# Nanobody substitutions against a putative limonene-1,2-epoxide hydrolase

The target was a putative limonene-1,2-epoxide hydrolase from Ilumatobacteraceae.

Target sequence: MTPLETVNDFMKRFCSGDLDHACELVTDDVEYDNVPMGKNFGPEGIKAFAGGMTGGFDSVEFIVEREAATGNIVMNERIDRFVRGEQVFDLAVVGVFEVTDDGKISLWRDYFDMGPVNEMMAALAG

Starting nanobody sequence: EVQLVESGGGLVQPGGSLRLSCAASGFILIYGQMSWVRQAPGKGLEWIGRILFFGITDYNPSLKSLVTISRDNSKNTLYLQMNSLRAEDTATYYCARGLGPYRRDIGYLDIWGQGTTVTVSS

Here is the predicted structure of the unmutated complex.
């Protein structure tokens, strides 16, 4: 698979909720960097954060609006959509990924604004 | 290194209230799924509840009226508020980090604190 295909497969697996299957596509020391929030490392770091991030929602969808790849670097512009009952929350995200020669993600770095995140927290608190 | 340290346990009279704390280090607590679990003397582990990244909480239905989970992001600290305590609430209380979106499954908790003991006695 190309680096682009690897990243898109990873995101599909991630949104399916099968995080063990998603983490088959990452390295043991993958850097998962949520730039406004901080870094987590390894498959366990992704699973711990992802469980906290996606838990309590009926669905999460990564809606890719634009994507590009050069060599081992992949970038996408997307909307991350979180659904809970009738509530829908959209978070605009730009992701940067690195993929190894062995076809494993070694970096997943997301840039996003904390304003919308804080609004989601306020709406969902309680 | 990743660490969880509970505190705030002690002796409390029936009907009383107690607030337990869980200080996290080596990771950012808000970005994980955090649970409280207890173990009464001679009993198995009992899941109390969890708090998720966006503040969504889930509780064990049998304990829902007695407990509230909260956190203070600036202190990287998780809390368990317990009210109207009874002798049967005597237990060691643990905080733990969860892996994945699974709820109520203690098997998905990868990092545990040492526990803090609460004794409810007249």
């Amino acid at each position: 698979m190309t680096p682009l295909e690897t990243v898109n497969d990873f995101m599909k697996r991630f949104c399916s909720g099968d995080l063990d299957h998603a983490c088959e596509l990452v390295t043991d020391d993958v850097e998962y960097d949520n730039v406004p929030m901080g870094k987590n490392f390894g498959p366990e770091g992704i699973k711990a954060f992802a469980g906290g991030m996606t838990g309590g929602f009926d669905s999460v969808e990564f809606i890719v609006e634009r994507e590009a790849a050069t060599g081992n670097i992949v970038m996408n512009e997307r909307i991350d959509r979180f659904v809970r009952g009738e509530q829908v929350f959209d978070l605009a995200v730009v992701g940067v990924f690195e993929v190894t020669d062995d076809g494993k993600i070694s970096l997943w770095r997301d840039y996003f604004d904390m304003g919308p995140v804080n609004e989601m927290m306020a709406a969902l608190a309680g | 290194e990743v660490q969880l340290v509970e505190s705030g346990g002690g002796l409390v009279q029936p009907g009383g209230s107690l607030r337990l704390s869980c200080a996290a280090s080596g990771f950012i607590l808000i970005y994980g799924q955090m649970s409280w679990v207890r173990q009464a003397p001679g009993k198995g582990l009992e899941w109390i509840g969890r708090i998720l990244f966006f503040g969504i909480t889930d509780y064990n239905p049998s304990l829902k009226s007695l407990v509230t989970i909260s956190r203070d992001n600036s202190k990287n600290t998780l809390y368990l508020q317990m009210n109207s305590l009874r002798a049967e609430d005597t237990a060691t209380y643990y905080c733990a980090r969860g892996l994945g979106p699974y709820r109520r499954d203690i098997g998905y908790l990868d990092i545990w604190g040492q526990g803090t003991t609460v004794t409810v006695s007249s």

All structures and outcomes described here were computed from models of the interface, and none was measured.

## Y102F

The first variant, Y102F in CDR3, was predicted to bind more weakly than the starting design, which remained the template, the best design so far. Binder Y102 had only grazed target G17. The variant could not be placed reliably on the target, so the contacts did not explain the cost of removing the hydroxyl.

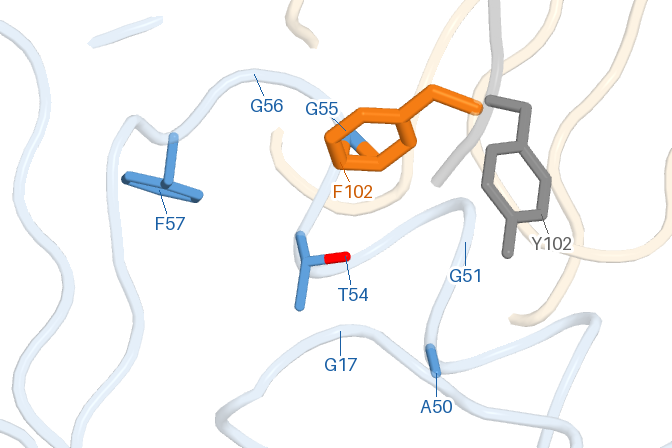
Y102F is shown near target G17, T54 and F57, with the old side chain in gray, the new one in orange and target residues in blue. In every panel, a dashed line is a polar contact in that particular model; the text follows the consensus of the predictions, so the two can differ.

## F53L

In the F53L variant, modelled binding was weaker than in the template. Binder F53, in CDR2, had packed against target M37, G52, M53, V117 and M121, with a backbone hydrogen bond to G52. The variant's pose was uncertain, but leucine may have been too small to cover this largely hydrophobic patch.

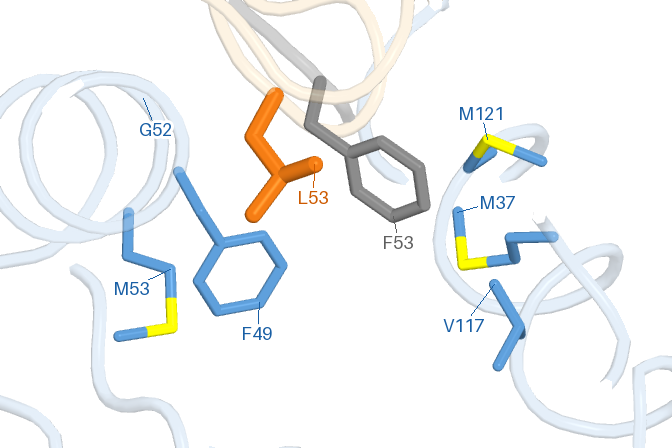
F53L is shown with target M37, F49, G52, M53, V117 and M121.

## I56M

Scoring I56M suggested better binding, and this variant became the template. At this CDR2 position, isoleucine and methionine both lay against target G56, F57, R84 and L124. With the partners unchanged, the gain may have come from a flexible, unbranched side chain fitting the same surface more closely.

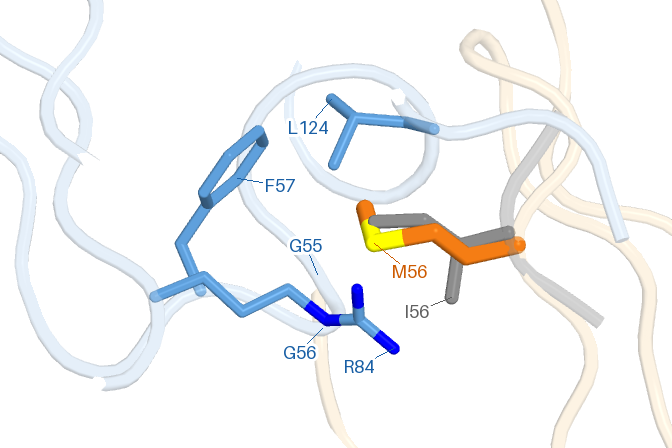
I56M is shown with target G55, G56, F57, R84 and L124.

## Y108R

Y108R seemed to help predicted binding greatly and was carried forward with I56M. Binder Y108, in CDR3, had scarcely reached target D20, whereas arginine formed a salt bridge with it. That attraction apparently outweighed the nearby positive charge of target K47.

Elsewhere, binder Q33 and R50 gained hydrogen bonds to the backbone of target G51 and G55, respectively, and binder L52 settled against target G56. These contacts with the target's glycine-rich stretch may have contributed to the gain. In exchange, binder G100 lost its backbone hydrogen bond with target K47, and binder F53 and L99 stopped packing against target G52 and E44, respectively.

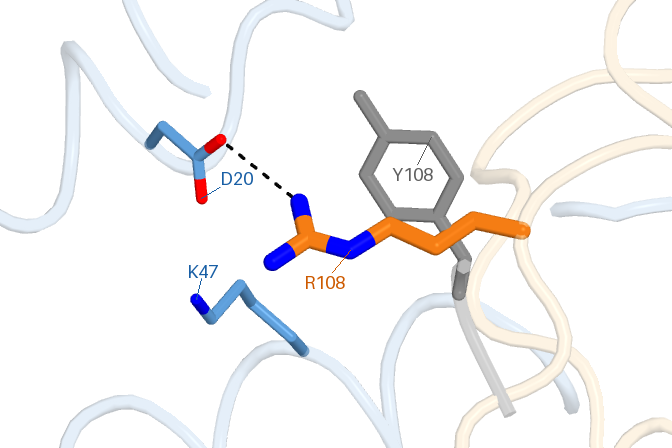
Y108R is shown with target D20 and K47.

## Q33L

The Q33L variant was assessed next, and its predicted binding was far weaker than the template's. Binder Q33, in CDR1, had hydrogen-bonded to the backbone of target G51. Leucine still touched that glycine but had no polar group to offer it, a likely reason for the loss. Binder R50 also lost its bond to target G55.

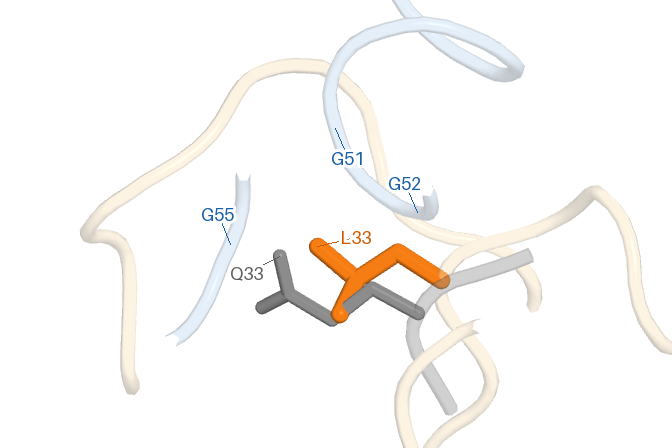
Q33L is shown with target G51, G52 and G55.

## L99P

With L99P, computed binding fell far below that of the template. Binder L99, in CDR3, had rested on target K47 and A48, both in a helix. No dependable pose emerged for the variant. Proline may have both reduced this packing and restricted the backbone of the binder's loop.

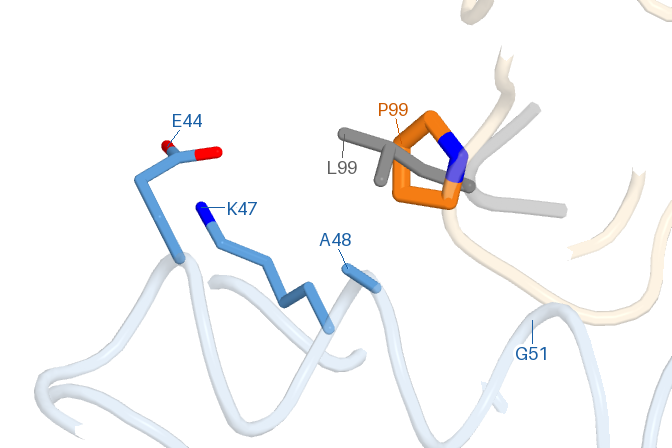
L99P is shown with target E44, K47, A48 and G51, with the variant laid onto the earlier design's pose.

## R97K

The prediction for R97K pointed to much poorer binding. Binder R97, at the base of CDR3, had made only marginal contact with target A48, and the variant's placement was uncertain, so contacts did not account for the loss. Because lysine kept the charge, arginine's shape or hydrogen bonding may have mattered, perhaps in supporting the loop.

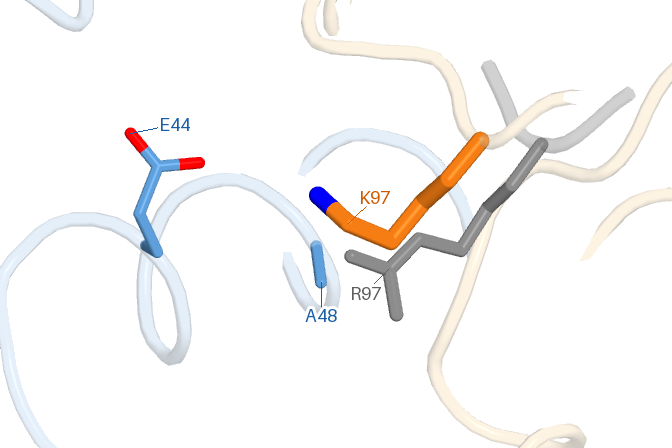
R97K is shown with target E44 and A48.

## Y102H

Y102H appeared to hurt predicted binding. Binder Y102 was much more engaged in this template than in the starting design: it hydrogen-bonded to the backbone of target C15 and V60 and packed against target C15, G17, T54, D58, S59 and V60. The smaller, more polar histidine only brushed target G17, suggesting a poor fit to this site.

Binder Q33, R50 and L52 also lost the glycine contacts that had come with Y108R, while binder G100 regained its bond to target K47.

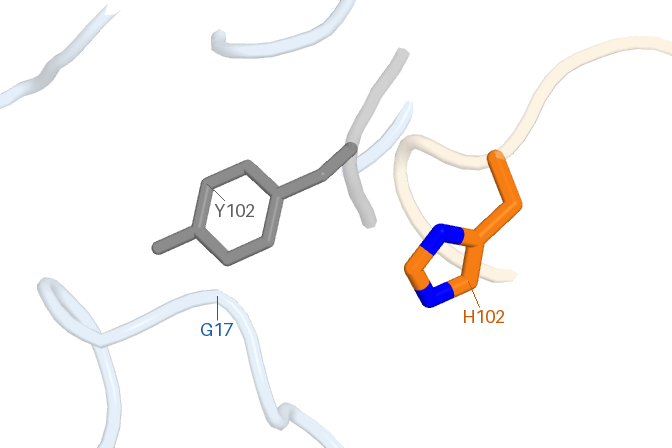
Y102H is shown with target G17, with the old binder laid onto the new pose.

## R50S

For R50S, the predicted binding was much weaker than that of the template. Binder R50, in CDR2, had hydrogen-bonded to the backbone of target G55. Serine, presumably too short, held no lasting contact. The pose shifted, bringing binder Y31 against target G38 and N40 while breaking a salt bridge between binder D58 and target R84.

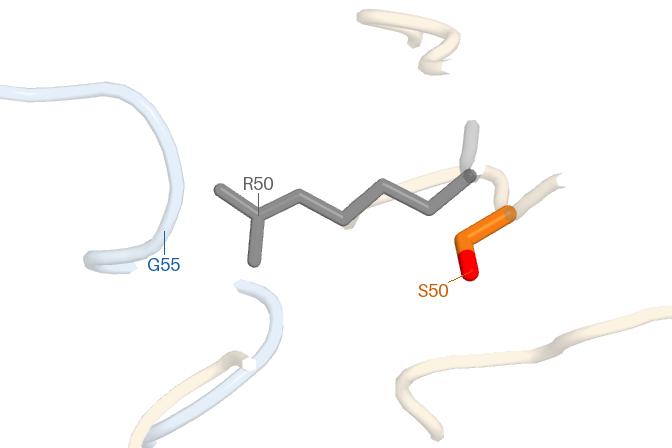
R50S is shown with target G55.

## Y31E

In the Y31E variant, the modelled association was weaker than in the template. Binder Y31, in CDR1, had lain against target M37 and F49. Glutamate kept the F49 contact and added hydrogen bonds with target N40 and the F49 backbone, but lost M37. The new bonds apparently did not make up for that packing and for the glycine contacts lost by binder Q33, R50 and L52.

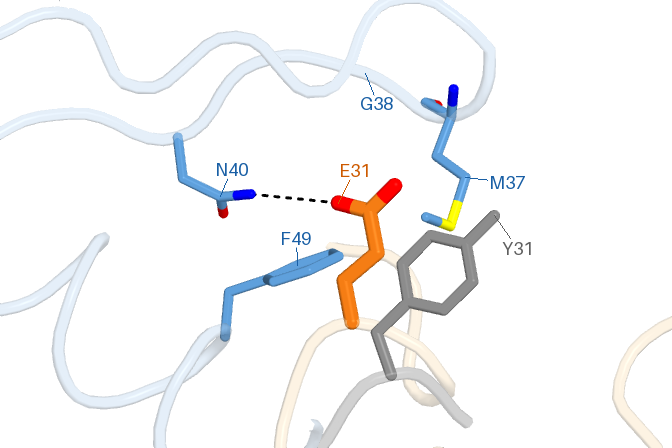
Y31E is shown with target M37, G38, N40 and F49.

## Y31V

Modelling Y31V suggested poorer binding. Valine touched target F49 but, unlike tyrosine, missed target M37, and the same glycine contacts disappeared as with Y31E. Hydrophobic character alone therefore seemed insufficient, and both variants suggested a need for a side chain broad enough to span the two target residues.

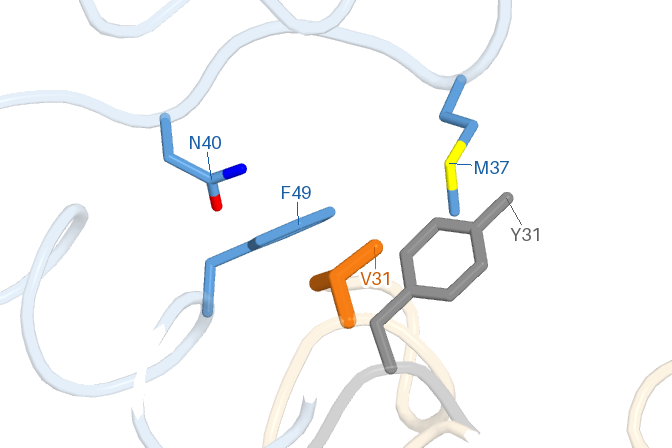
Y31V is shown with target M37, N40 and F49.

## Y102T

Y102T seemed to impair computed binding. Threonine kept none of the tyrosine's contacts around target C15 and V60, probably because its hydroxyl sat on too short a side chain. Binder Q33 also lost its bond to target G51, and binder F54 its packing against target V117.

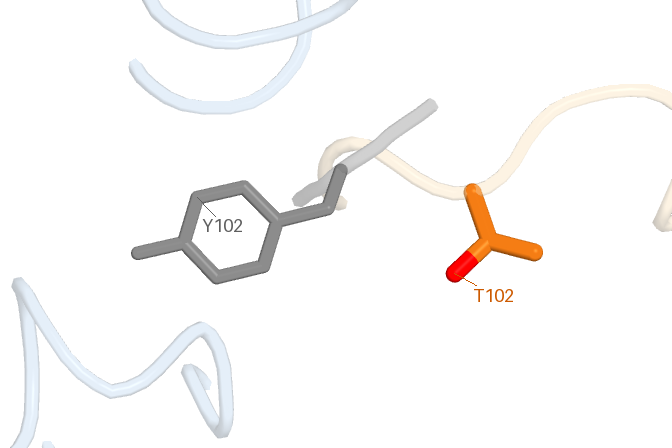
Y102T is shown with the old binder laid onto the new pose and no target residue close enough to draw.

## D58P

When D58P was assessed, its predicted binding was far weaker than the template's. Binder D58, in CDR2, had formed a salt bridge with target R84, whereas proline found no stable partner. Nearby binder R50, L52 and F54 lost contacts with target G55, G56 and V117, respectively. Both the missing charge and proline's backbone constraint could have contributed.

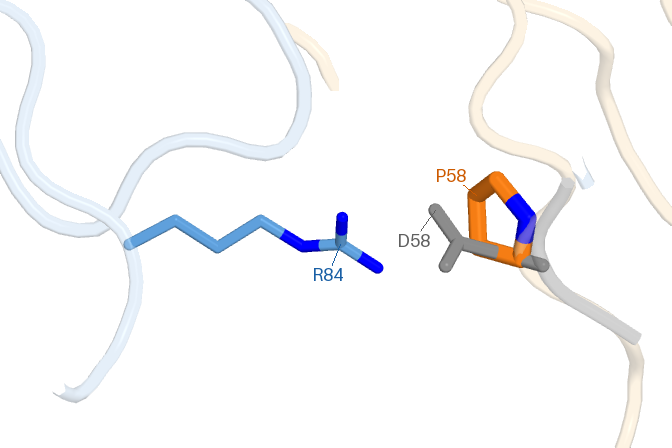
D58P is shown with target R84.

## R103Y

In the R103Y variant, expected binding was weaker than in the template. Binder R103, in CDR3, had formed a salt bridge with target D58 and backbone hydrogen bonds with target G55 and F57. It had also packed against target G56, D58 and R84. Tyrosine removed the like-charge pairing with R84 but made no persistent contact, suggesting that the salt bridge had helped seat this part of the loop.

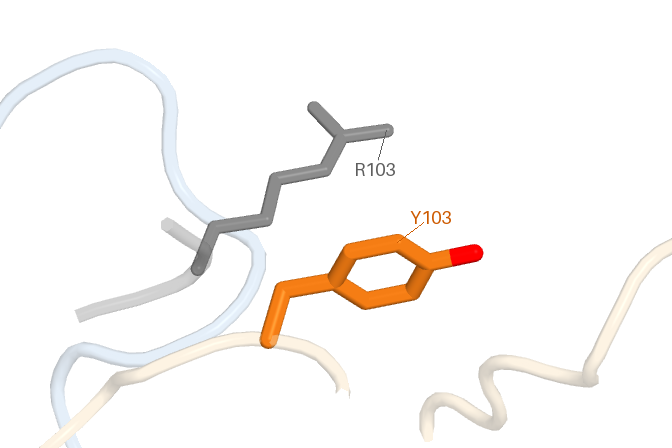
R103Y is shown with the old binder laid onto the new pose and no target residue near enough to draw.

## R50Y

Scoring R50Y suggested much poorer binding. Tyrosine lost the arginine's hydrogen bond to the backbone of target G55 and established nothing steady in its place. Binder Q33 lost its bond to target G51 as well. Since both a small and a bulky replacement fared badly, arginine's combination of reach, flexibility and hydrogen-bond donors was probably what suited this position.

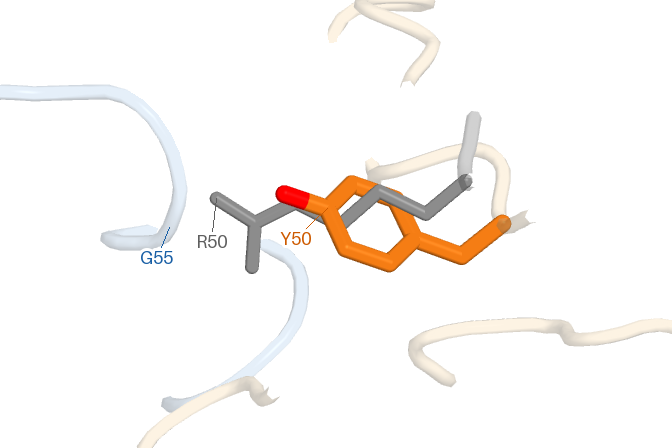
R50Y is shown with target G55.

## F53Q

F53Q appeared to hurt predicted binding severely. Where phenylalanine had packed against target M37, M53, V117 and M121, glutamine only skimmed target F49, A50, G52, M53 and M121. The pose moved, and binder Q33 and R50 lost their bonds to the target backbone. The drop was larger than with F53L, consistent with a patch that favored both bulk and hydrophobicity.

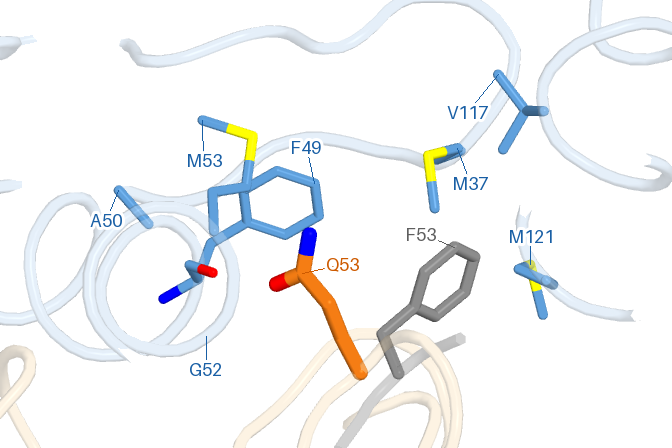
F53Q is shown with target M37, F49, A50, G52, M53, V117 and M121.

## Y102S

The Y102S variant was predicted to bind more weakly than the template. Like threonine, serine held no steady contact in place of the tyrosine's packing and hydrogen bonds at target C15 and V60. Binder Q33, R50 and L52 again lost glycine contacts, suggesting that the ring at binder position 102 helped maintain the wider pose.

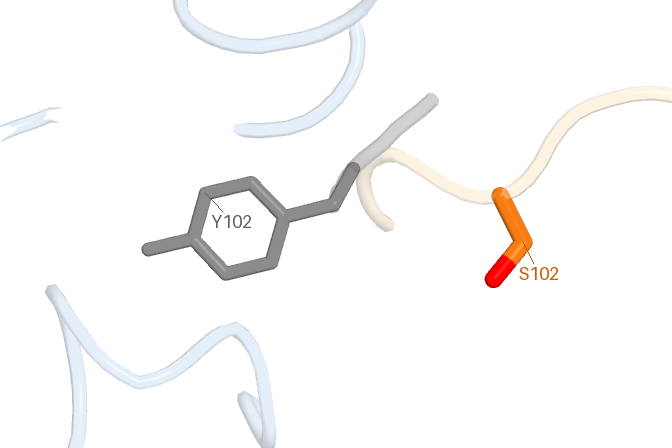
Y102S is shown with the old binder laid onto the new pose and no target residue within drawing range.

## Y102F on the I56M/Y108R template

In this Y102F variant, predicted binding was stronger than in the template, and the substitution was kept. Phenylalanine gave up the hydrogen bonds to target C15 and V60 and the packing against target T54 and D58, but stayed against target C15, G17, S59 and V60. Neighboring binder R103 gained packing against target F57.

The ring therefore seemed to matter more than the hydroxyl, whose bonds may not have repaid the cost of shedding water. The same substitution had been unfavorable in the starting design, perhaps because the ring had not yet been seated in this site.

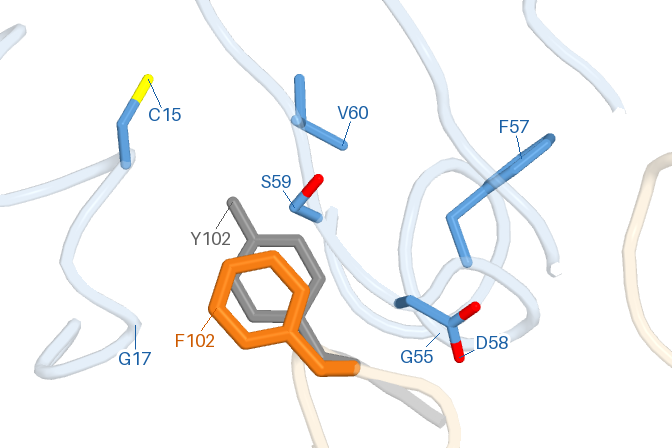
Y102F is shown with target C15, G17, F57, S59 and V60.

## The final design

The best design overall carried I56M/Y102F/Y108R. It had a confidently modelled interface and was predicted to bind far better than the starting design.

Final nanobody sequence: EVQLVESGGGLVQPGGSLRLSCAASGFILIYGQMSWVRQAPGKGLEWIGRILFFGMTDYNPSLKSLVTISRDNSKNTLYLQMNSLRAEDTATYYCARGLGPFRRDIGRLDIWGQGTTVTVSS

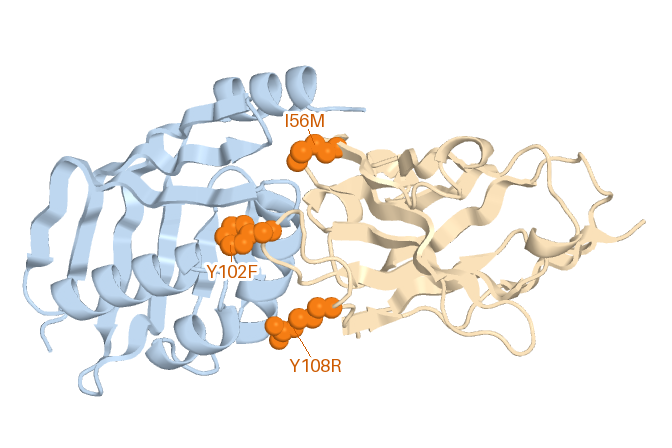
The whole final complex is shown with the target in pale blue, the binder in pale orange and the side chains of I56M/Y102F/Y108R as orange spheres.

## What the predictions favored

The predictions favored large hydrophobic side chains over the target's methionine-rich surface. Binder F53 covered target M37, M53, V117 and M121, and binder Y31 spanned target M37 and F49. Beside target F57 and L124, methionine was preferred to isoleucine at binder position 56. Binder F54 also packed broadly in this region, although it was never varied. In CDR3, the models favored binder L99 against target K47 and A48 and, once I56M/Y108R was present, binder F102 against target C15 and V60.

Around this packing, the favored charges paired binder R108 with target D20, binder R103 with target D58, and binder D58 with target R84. The target's glycine-rich stretch suited long hydrogen-bond donors that could reach its backbone, namely binder Q33 and R50, although R50 was not among the final model's main contacts. Binder position 97 strongly favored arginine over lysine despite its modest contact.

The predictions argued against proline at binder positions 58 and 99, smaller or more polar replacements for the rings at 31, 53 and 102, and removal of the salt bridges. They also argued against judging a substitution by its added hydrogen bonds alone, since the favored designs preserved aromatic packing, complementary charges and contact with the glycine-rich stretch together.